User: Which surface of the Alba-like DNA/RNA-binding protein from Aphidomorpha does this nanobody cover?

The target sequence is: MSSLAASSETALVKEVFVSLKTPLKCHISRAVKHLELDNSILILNGLGKAIKNTIEIALQLQEKFQDTIIFDIQTSTAEIKDILEPLNEDDDYEGRTRSLSSIHIKISK

The starting nanobody is: DVQLQASGGGSVQAGGSLRLSCVASQNISTNYFMGWYRQVPGSQRERVALILVGVALYAGSVEGRFTISRDNAKNSIYLQMNNLKPEDSAVYYCRAAGRRNYWGQGTQVTVSS

Folding the sequences together gives this model.
């Protein structure tokens, strides 16, 4: 089992879950500082409404670091099944499926 | 390997419109950023518009005037440029960015006052 903090020769991985409560410039400033480190990897996660800000962070990192960084982008749509209790005892339980989008951006040198 | 080919540039008077097209030689995963950048000689390339998974982002100077779209069936992205201004004059490049970075050849846009 490897430890992310065990060796200066291992990649310095930072995983961020982008929050709409955190100012975008704070996310960007922290991300830039991390990517300035040697052998660094940054992982950005955006869920639902946070996806746009997650993409914006990645764009500003691309503008700063140009072609020295690469992006491994994965998107997914999670099915969330809601089990609704019937209002009447004679009705069947109702299943409802809704989609929730997410983005996972791995940024490396 | 993927090649990107941009077209649709040209000369137009201020207030006019142009539509740029970028065709990829192969299907590019929807998980790649695709977009348009522009460059005036002697300056750095700047982002104009970007699209990923149906989300579009624009430079502030073009928001409301330019629209990016993607047609996955045609392996293409487009940039509809309306209400063009002289400061929009530049070489426009399309880009696909992900695990690899691909740049198209530029197409010149010239807007006369």
């Amino acid at each position: 089992m490897s430890s992310l903090a065990a060796s200066s020769e291992t990649a310095l991985v930072k995983e961020v879950f982008v929050s709409l409560k955190t100012p975008l410039k704070c996310h960007i400033s922290r991300a830039v500082k991390h990517l300035e480190l040697d052998n660094s990897i940054l992982i950005l996660n955006g869920l639902g409404k946070a996806i746009k800000n997650t993409i914006e962070i990645a764009l500003q990192l691309q503008e700063k670091f140009q072609d020295t960084i690469i992006f491994d982008i994965q998107t997914s749509t999670a099915e969330i099944k809601d089990i609704l209790e019937p209002l009447n005892e004679d009705d069947d339980y109702e299943g409802r499926t809704r989609s929730l989008s997410s983005i996972h951006i791995k940024i490396s040198k | 390997d993927v090649q990107l080919q941009a077209s649709g540039g040209g000369s137009v008077q201020a207030g006019g419109s142009l539509r740029l097209s970028c065709v990829a030689s192969q299907n590019i995963s929807t998980n790649y950023f695709m977009g348009w950048y522009r460059q005036v000689p002697g300056s750095q390339r700047e982002r104009v518009a970007l699209i990923l998974v149906g989300v579009a982002l624009y430079a502030g100077s073009v928001e409301g005037r330019f629209t990016i779209s993607r047609d996955n069936a045609k392996n293409s992205i487009y940039l509809q440029m309306n209400n063009l201004k002289p400061e929009d004059s530049a070489v426009y490049y399309c880009r696909a960015a992900g695990r690899r970075n691909y740049w198209g050849q530029g197409t010149q846009v010239t807007v006369s006052s």

Expert: It covers a helix and the neighboring strands. The binding effects described here are inferred by computation, as are the structures, and none is measured. Numbering is sequential along each chain, not an antibody scheme.

The target offers a hydrophobic patch, with Ile55 and Leu59 on the helix and Phe71, Ile73 and Ile103 on the strands. The binder's Phe33 in CDR1 and Leu50, Leu52, Val55 and Leu57 in CDR2 cover it. Binder framework residue Arg47 forms salt bridges with target Glu56 and Glu63, while CDR3 hydrogen-bonds to the backbone of target Phe71. This nanobody is the initial working design, against which mutations are judged.

User: Is the Val53→Tyr + Arg99→His variant worse at binding than the working design?

Expert: No, they're predicted to be comparable, so neither mutation is kept. In CDR2, Tyr53 touches target Thr75 as valine does and also reaches Ile103. In CDR3, His99 retains the backbone hydrogen bond to target Phe71 but loses arginine's packing and salt bridge with Asp72. The changes may offset each other, or both may matter little.

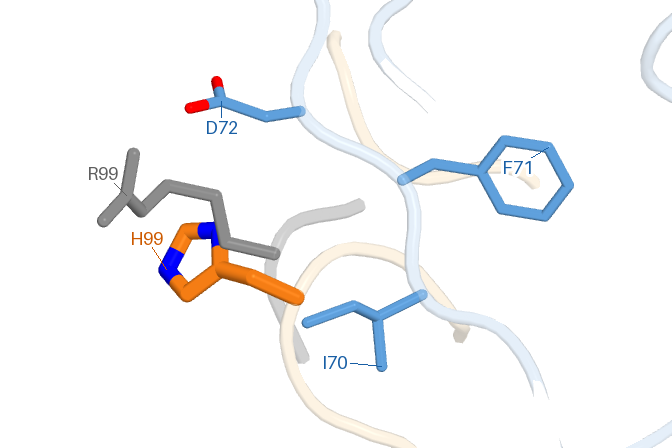
Arg99→His near target Ile70, Phe71 and Asp72, with the old side chain gray, the new one orange and target residues blue. Only one of the repeated predictions is pictured each time, with dashes for its possible hydrogen bonds; the text counts only contacts that most of the models share.

User: Evaluate the effect of Val53→Ala + Ala97→Ser on affinity.

Expert: Predicted affinity increases, and both mutations enter the working design. Ala53 only grazes target Thr75, where valine rests against it. In CDR3, Ala97 has no lasting contact, whereas serine's hydroxyl can reach target Gln62 and a hydrogen bond forms. That bond is a plausible source of the gain, though this trial cannot separate the mutations.

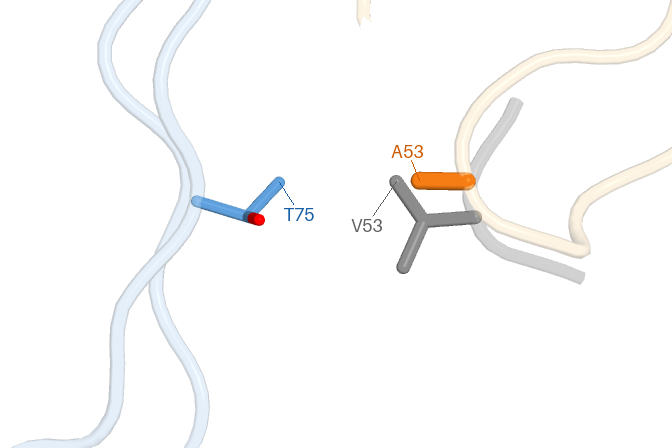
Val53→Ala beside target Thr75.

User: Assume Asn31→Trp + Arg95→Thr is introduced. Is binding predicted to drop?

Expert: Yes, it's predicted to drop, and the pair is discarded. In CDR1, Trp31 spreads over target Ile73, Thr75 and Ile103 but gives up asparagine's hydrogen bond to the Ile73 backbone. In CDR3, the shorter Thr95 loses arginine's contact with target Gln62. Binder Phe33, Arg47 and Leu57 also lose some packing on the helix, although Arg47 gains some on target Glu63. Either mutation could be responsible.

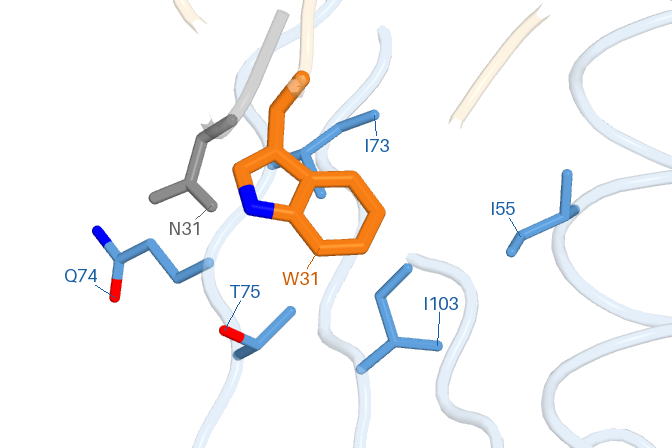
Asn31→Trp with target Ile55, Ile73, Gln74, Thr75 and Ile103.

User: Does Phe33→Tyr + Ala56→Pro bind worse than the working design?

Expert: No, it's predicted to bind better, and both mutations are carried forward. Phe33 lies against target Ile55, Ala58, Phe71 and Ile73. Tyr33 keeps Phe71, shifts toward Leu59 and Gln62, and hydrogen-bonds to Gln62. A ring with a hydroxyl seems suited to this border between nonpolar and polar surface. Meanwhile, binder Tyr37 loses its bond to target Gln62, and binder Leu57 leaves target Leu59. Position 56 in CDR2 makes no stable contact as either residue, but proline might contribute by stiffening the loop.

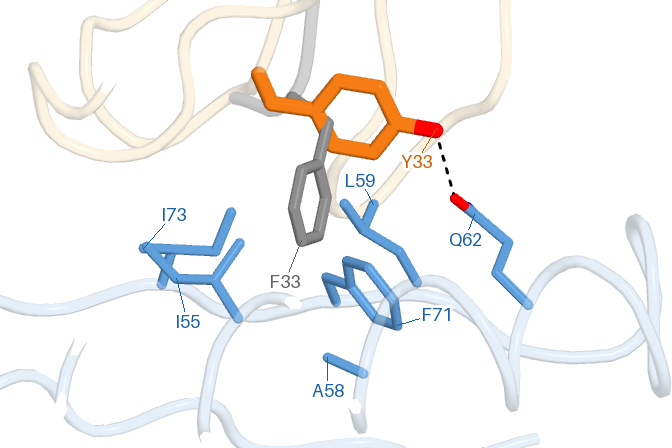
Phe33→Tyr among target Ile55, Ala58, Leu59, Gln62, Phe71 and Ile73.

User: What does Leu52→Phe do to affinity?

Expert: Modelled affinity increases, and Phe52 joins the working design. Leucine at this CDR2 position touches target Ile55 and Ile73. Phenylalanine keeps those and adds Leu59, Phe71, Ile103 and Ile105. The gain belongs to this mutation alone, probably because the broad ring fills the hydrophobic space between helix and strands more completely.

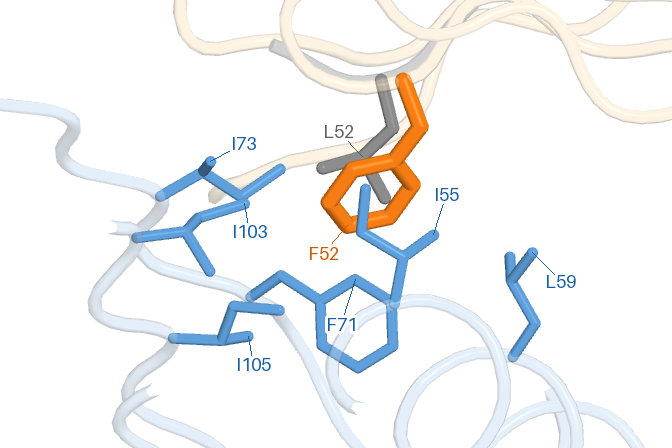
Leu52→Phe among target Ile55, Leu59, Phe71, Ile73, Ile103 and Ile105.

User: Suppose Leu57→Gly is introduced. Is binding expected to fall?

Expert: Yes, it's expected to fall sharply, so leucine stays. Binder Leu57 rests on Ile55 of the target helix, and the glycine variant cannot be placed reliably. Removing the side chain presumably uncovers hydrophobic surface and may also loosen CDR2.

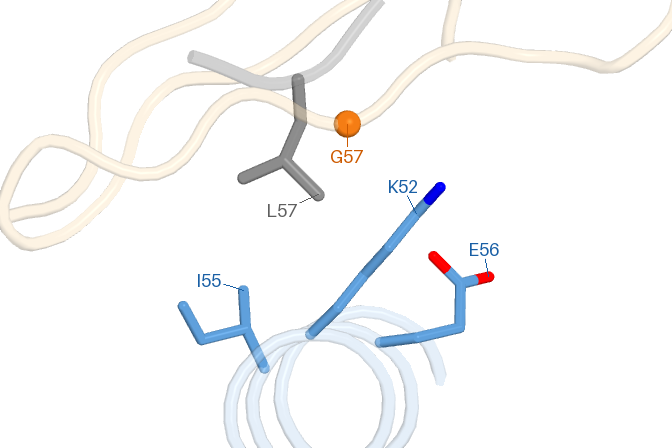
Leu57→Gly near target Lys52, Ile55 and Glu56.

User: Is Arg95→Lys + Gly98→His a weaker binder than the working design?

Expert: Yes, it's predicted to be much weaker and is set aside. Arg95 only brushes target Gln62 and Asp67 at this stage, and lysine still brushes Gln62. His98, however, loses glycine's backbone hydrogen bond to target Phe71, while binder Arg99 picks up contact with target Ile70. A side chain at 98 may obstruct the close backbone approach, though the lysine could share the blame.

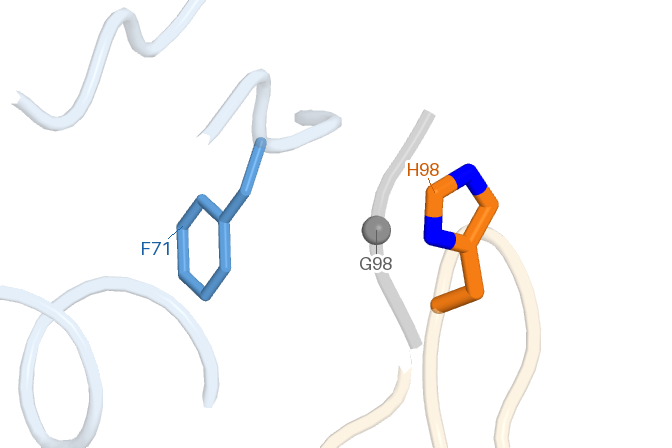
Gly98→His beside target Phe71.

User: Evaluate the effect of Asn31→Phe on affinity.

Expert: There is no discernible predicted effect, and Asn31 remains. Asparagine touches target Ile73, while phenylalanine finds no lasting partner. Binder Arg47 loses contact with target Leu59, but CDR3 gains polar links: Arg95 to target Glu63, the Gly98 backbone to target Gln62, and Arg99 to the backbone of target Asp67. These may compensate, but the ring itself appears to add nothing.

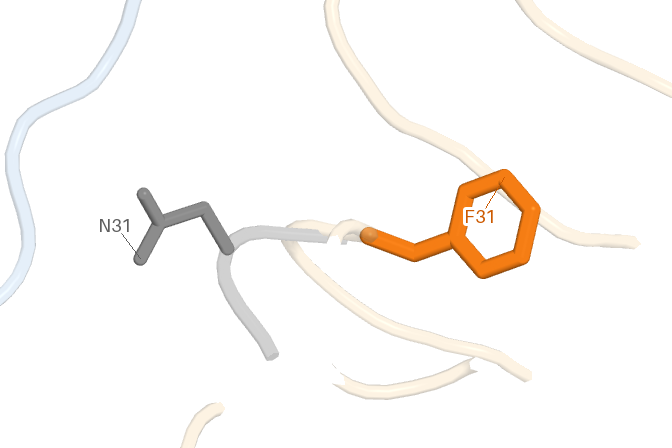
Asn31→Phe, with the old binder laid onto the new pose and no target residue close enough to draw.

User: With Asn101→Ser, is binding predicted to drop?

Expert: No, it's predicted to stay level, and the working design is unchanged. Asn101 in CDR3 only skims target Gln62, Asp67, Ile69 and Ile70. Serine loses those faint contacts, and binder Arg99 gains one with target Ile70. The asparagine side chain seems dispensable.

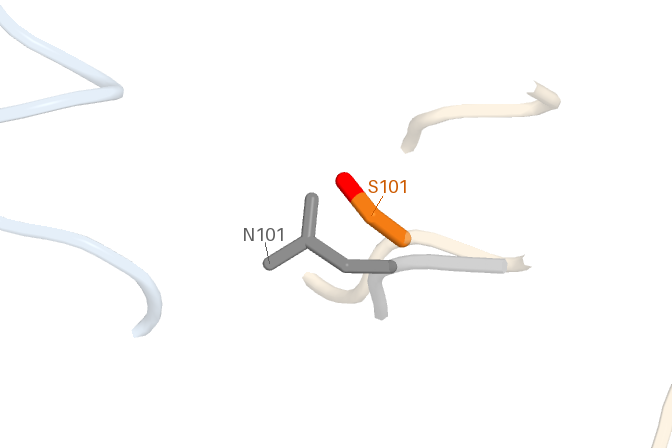
Asn101→Ser, with the old binder laid onto the new pose and no target residue within drawing range.

User: Is the Ser97→Thr variant worse at binding?

Expert: Yes, far worse in the predictions, so serine stays. Ser97 hydrogen-bonds to target Gln62, whereas the threonine variant has no trustworthy binding pose. Threonine also carries a hydroxyl, so its extra methyl group may crowd the site or alter the loop's shape.

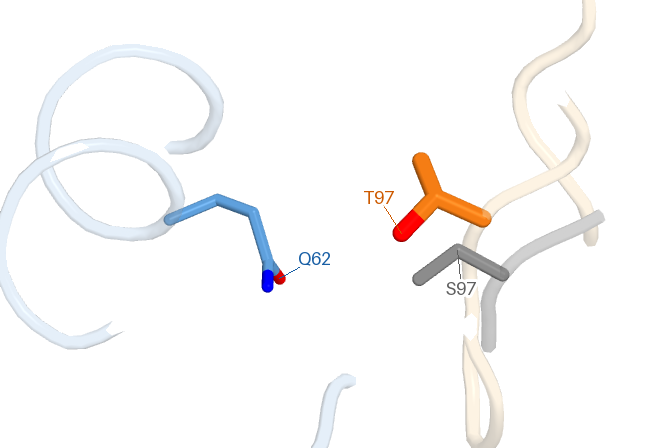
Ser97→Thr beside target Gln62.

User: How does Arg99→His on its own affect affinity?

Expert: Computed affinity is essentially unchanged, and Arg99 is retained. Histidine keeps the backbone hydrogen bond to target Phe71 and still leans on Asp72, losing only the salt bridge. That charge pair appears to contribute little, perhaps because water competes for it.

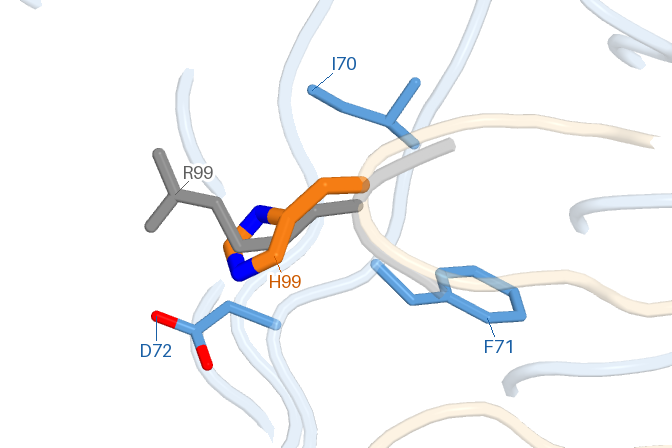
Arg99→His alongside target Ile70, Phe71 and Asp72.

User: Assume Ser29→Asn + Asn101→Ser is introduced. Should binding drop?

Expert: No, it's predicted to hold steady, and neither mutation is adopted. Position 29 in CDR1 has no stable target contact before or after, and Ser101 again sheds asparagine's faint ones. Binder Arg95, Gly98 and Arg99 gain the same polar links as with Asn31→Phe, again with no net benefit.

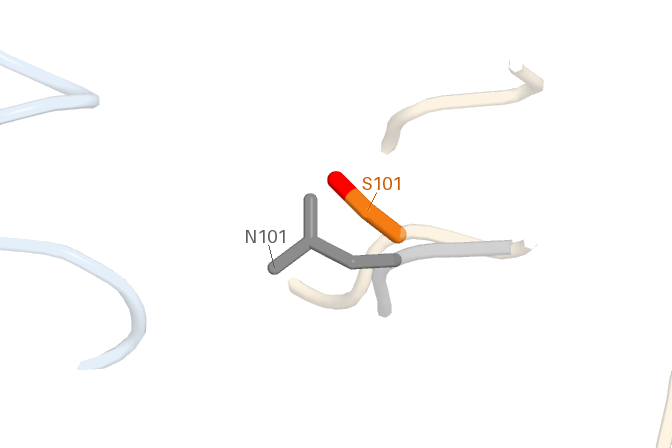
Asn101→Ser, with the old binder superimposed on the new pose and no target residue near enough to show.

User: Does Ser97→Ala + Asn101→Gly bind worse than the working design?

Expert: Yes, it's predicted to bind far worse and is not kept. Ala97 cannot hydrogen-bond to target Gln62, and Gly101 loses asparagine's light contacts. Since serine at 101 loses those harmlessly, the missing hydroxyl at 97 is the likelier cause, though glycine could also make CDR3 too flexible.

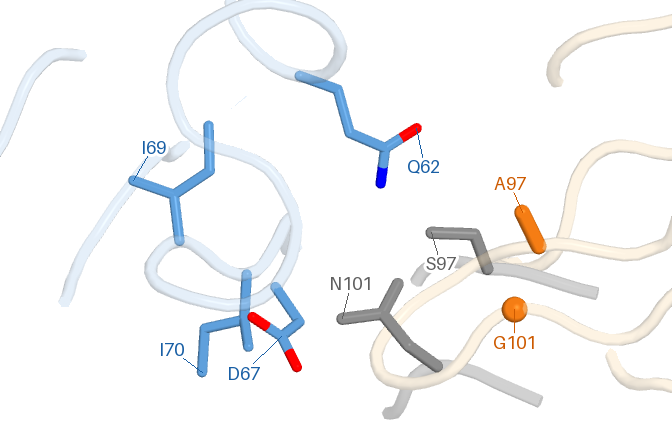
Ser97→Ala + Asn101→Gly near target Gln62, Asp67, Ile69 and Ile70.

User: Evaluate Tyr33→Ile + Ser97→Thr.

Expert: Predicted affinity decreases steeply, and the working design stands. Ile33 touches target Leu59, Phe71 and Ile73, and Thr97 touches Phe71, but both hydrogen bonds to target Gln62 vanish. Binder Phe52 also loses target Leu59, Phe71 and Ile105. Thr97 alone is already very damaging in the models, so the isoleucine's share is unclear.

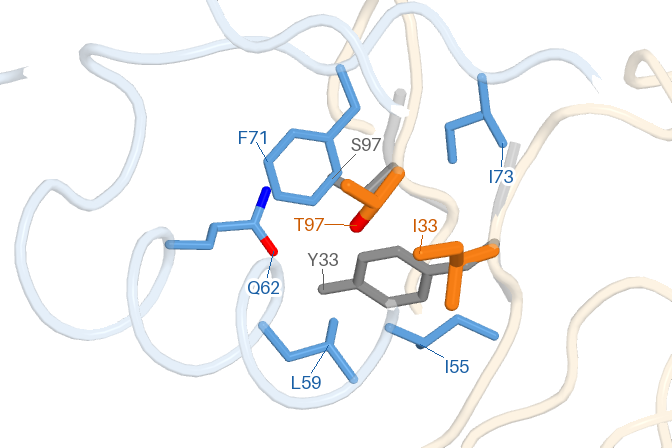
Tyr33→Ile + Ser97→Thr near target Ile55, Leu59, Gln62, Phe71 and Ile73, with the old binder laid onto the new pose.

User: If Phe52→His is introduced, is binding expected to drop?

Expert: Yes, a large drop is expected, so Phe52 stays. Phenylalanine nestles in the target's hydrophobic patch, while the histidine variant yields no dependable pose. Its smaller, polar ring would probably bury nitrogens among side chains that cannot hydrogen-bond to them.

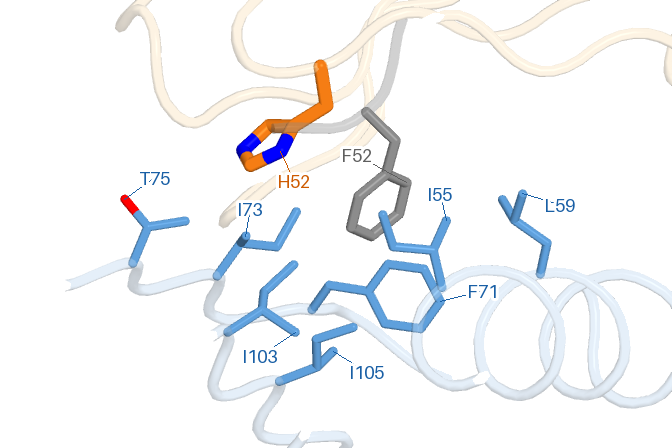
Phe52→His laid onto the earlier design's pose, with target Ile55, Leu59, Phe71, Ile73, Thr75, Ile103 and Ile105.

User: Is the Phe52→Arg variant worse at binding?

Expert: Yes, it's predicted to be much worse and is dropped. The ring's hydrophobic contacts give way to an uncertain placement. Arginine is large, but burying its charge among the target's isoleucines is likely costly, so size alone seems insufficient.

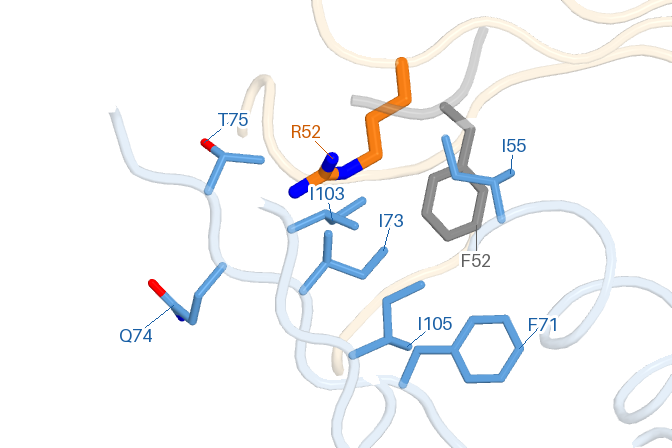
Phe52→Arg laid onto the earlier design's pose, with target Ile55, Phe71, Ile73, Gln74, Thr75, Ile103 and Ile105.

User: What is the effect of Phe52→Ile + Gly98→Leu on affinity?

Expert: Modelled affinity falls greatly, and neither mutation is carried forward. No reliable pose emerges, so any explanation is tentative. Isoleucine is hydrophobic but may fill the patch less well than phenylalanine, and Leu98 may disturb glycine's backbone bond to target Phe71.

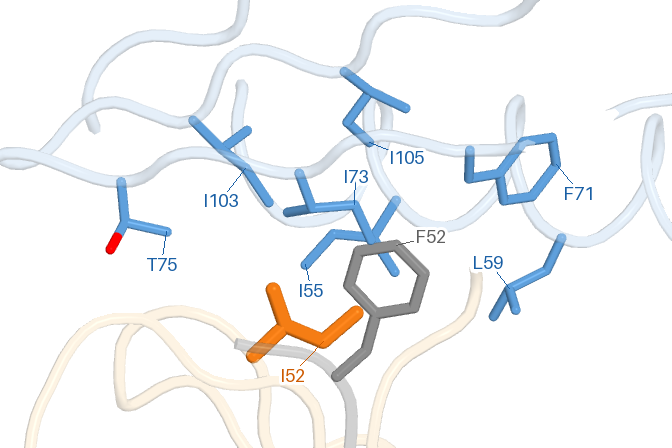
Phe52→Ile with target Ile55, Leu59, Phe71, Ile73, Thr75, Ile103 and Ile105.

User: Assume Asn31→Tyr + Leu57→Pro is introduced. Is binding predicted to drop?

Expert: Yes, it's predicted to drop substantially, and the pair is left out. Tyr31 loses asparagine's contact with target Ile73, and Pro57 only grazes target Ile55, where leucine sits firmly. The binder shifts, with Gly98 gaining a bond to target Gln62 and Arg99 engaging target Asp67. Because phenylalanine is tolerated at 31 and glycine at 57 is not, losing Leu57 is the likelier cause.

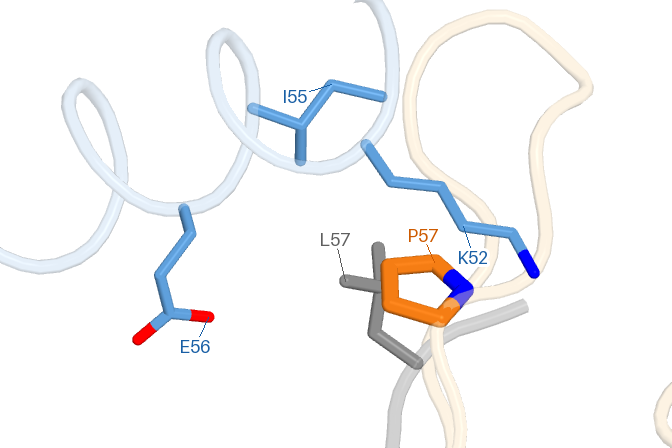
Leu57→Pro near target Lys52, Ile55 and Glu56.

User: Which design comes out best overall?

Expert: The working design, with Phe33→Tyr + Leu52→Phe + Val53→Ala + Ala56→Pro + Ala97→Ser. It is predicted to bind far better than the starting nanobody, and its interface is modelled with confidence.

Its sequence is: DVQLQASGGGSVQAGGSLRLSCVASQNISTNYYMGWYRQVPGSQRERVALIFAGVPLYAGSVEGRFTISRDNAKNSIYLQMNNLKPEDSAVYYCRASGRRNYWGQGTQVTVSS

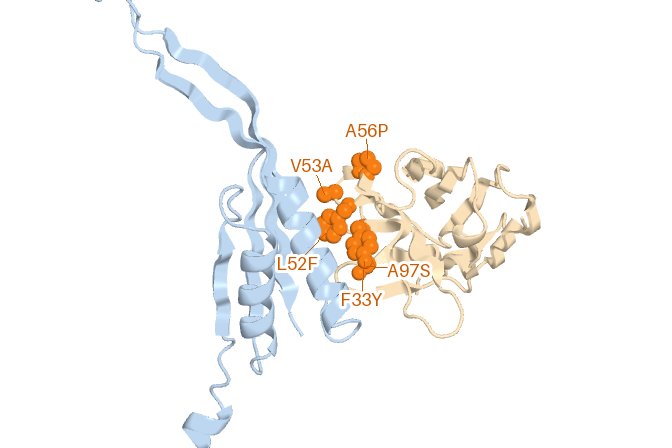
The final complex, with the target pale blue, the binder pale orange and side chains that differ from the start as orange spheres.

User: What does this target want from a binder?

Expert: The predictions favor a large, nonpolar aromatic ring at binder position 52, bridging the target's helix and strands, with Leu57 covering target Ile55. Beside that core, they favor hydrogen bonds to target Gln62 from Tyr33 and the small Ser97, although each arrives with a companion mutation. Gly98 and the backbone of residue 99 pair with target Phe71. Binder Arg47, Leu50 and Val55 also contact the helix, but no trial tests them.

The models are more tolerant at the edges, accepting Asn29, Phe31, His99 and Ser101 in the binder without gain. They disfavor polar or charged residues at 52, loss of the leucine at 57, threonine at 97 and, on evidence from paired mutations only, alanine at 97 or a bulky side chain at 98.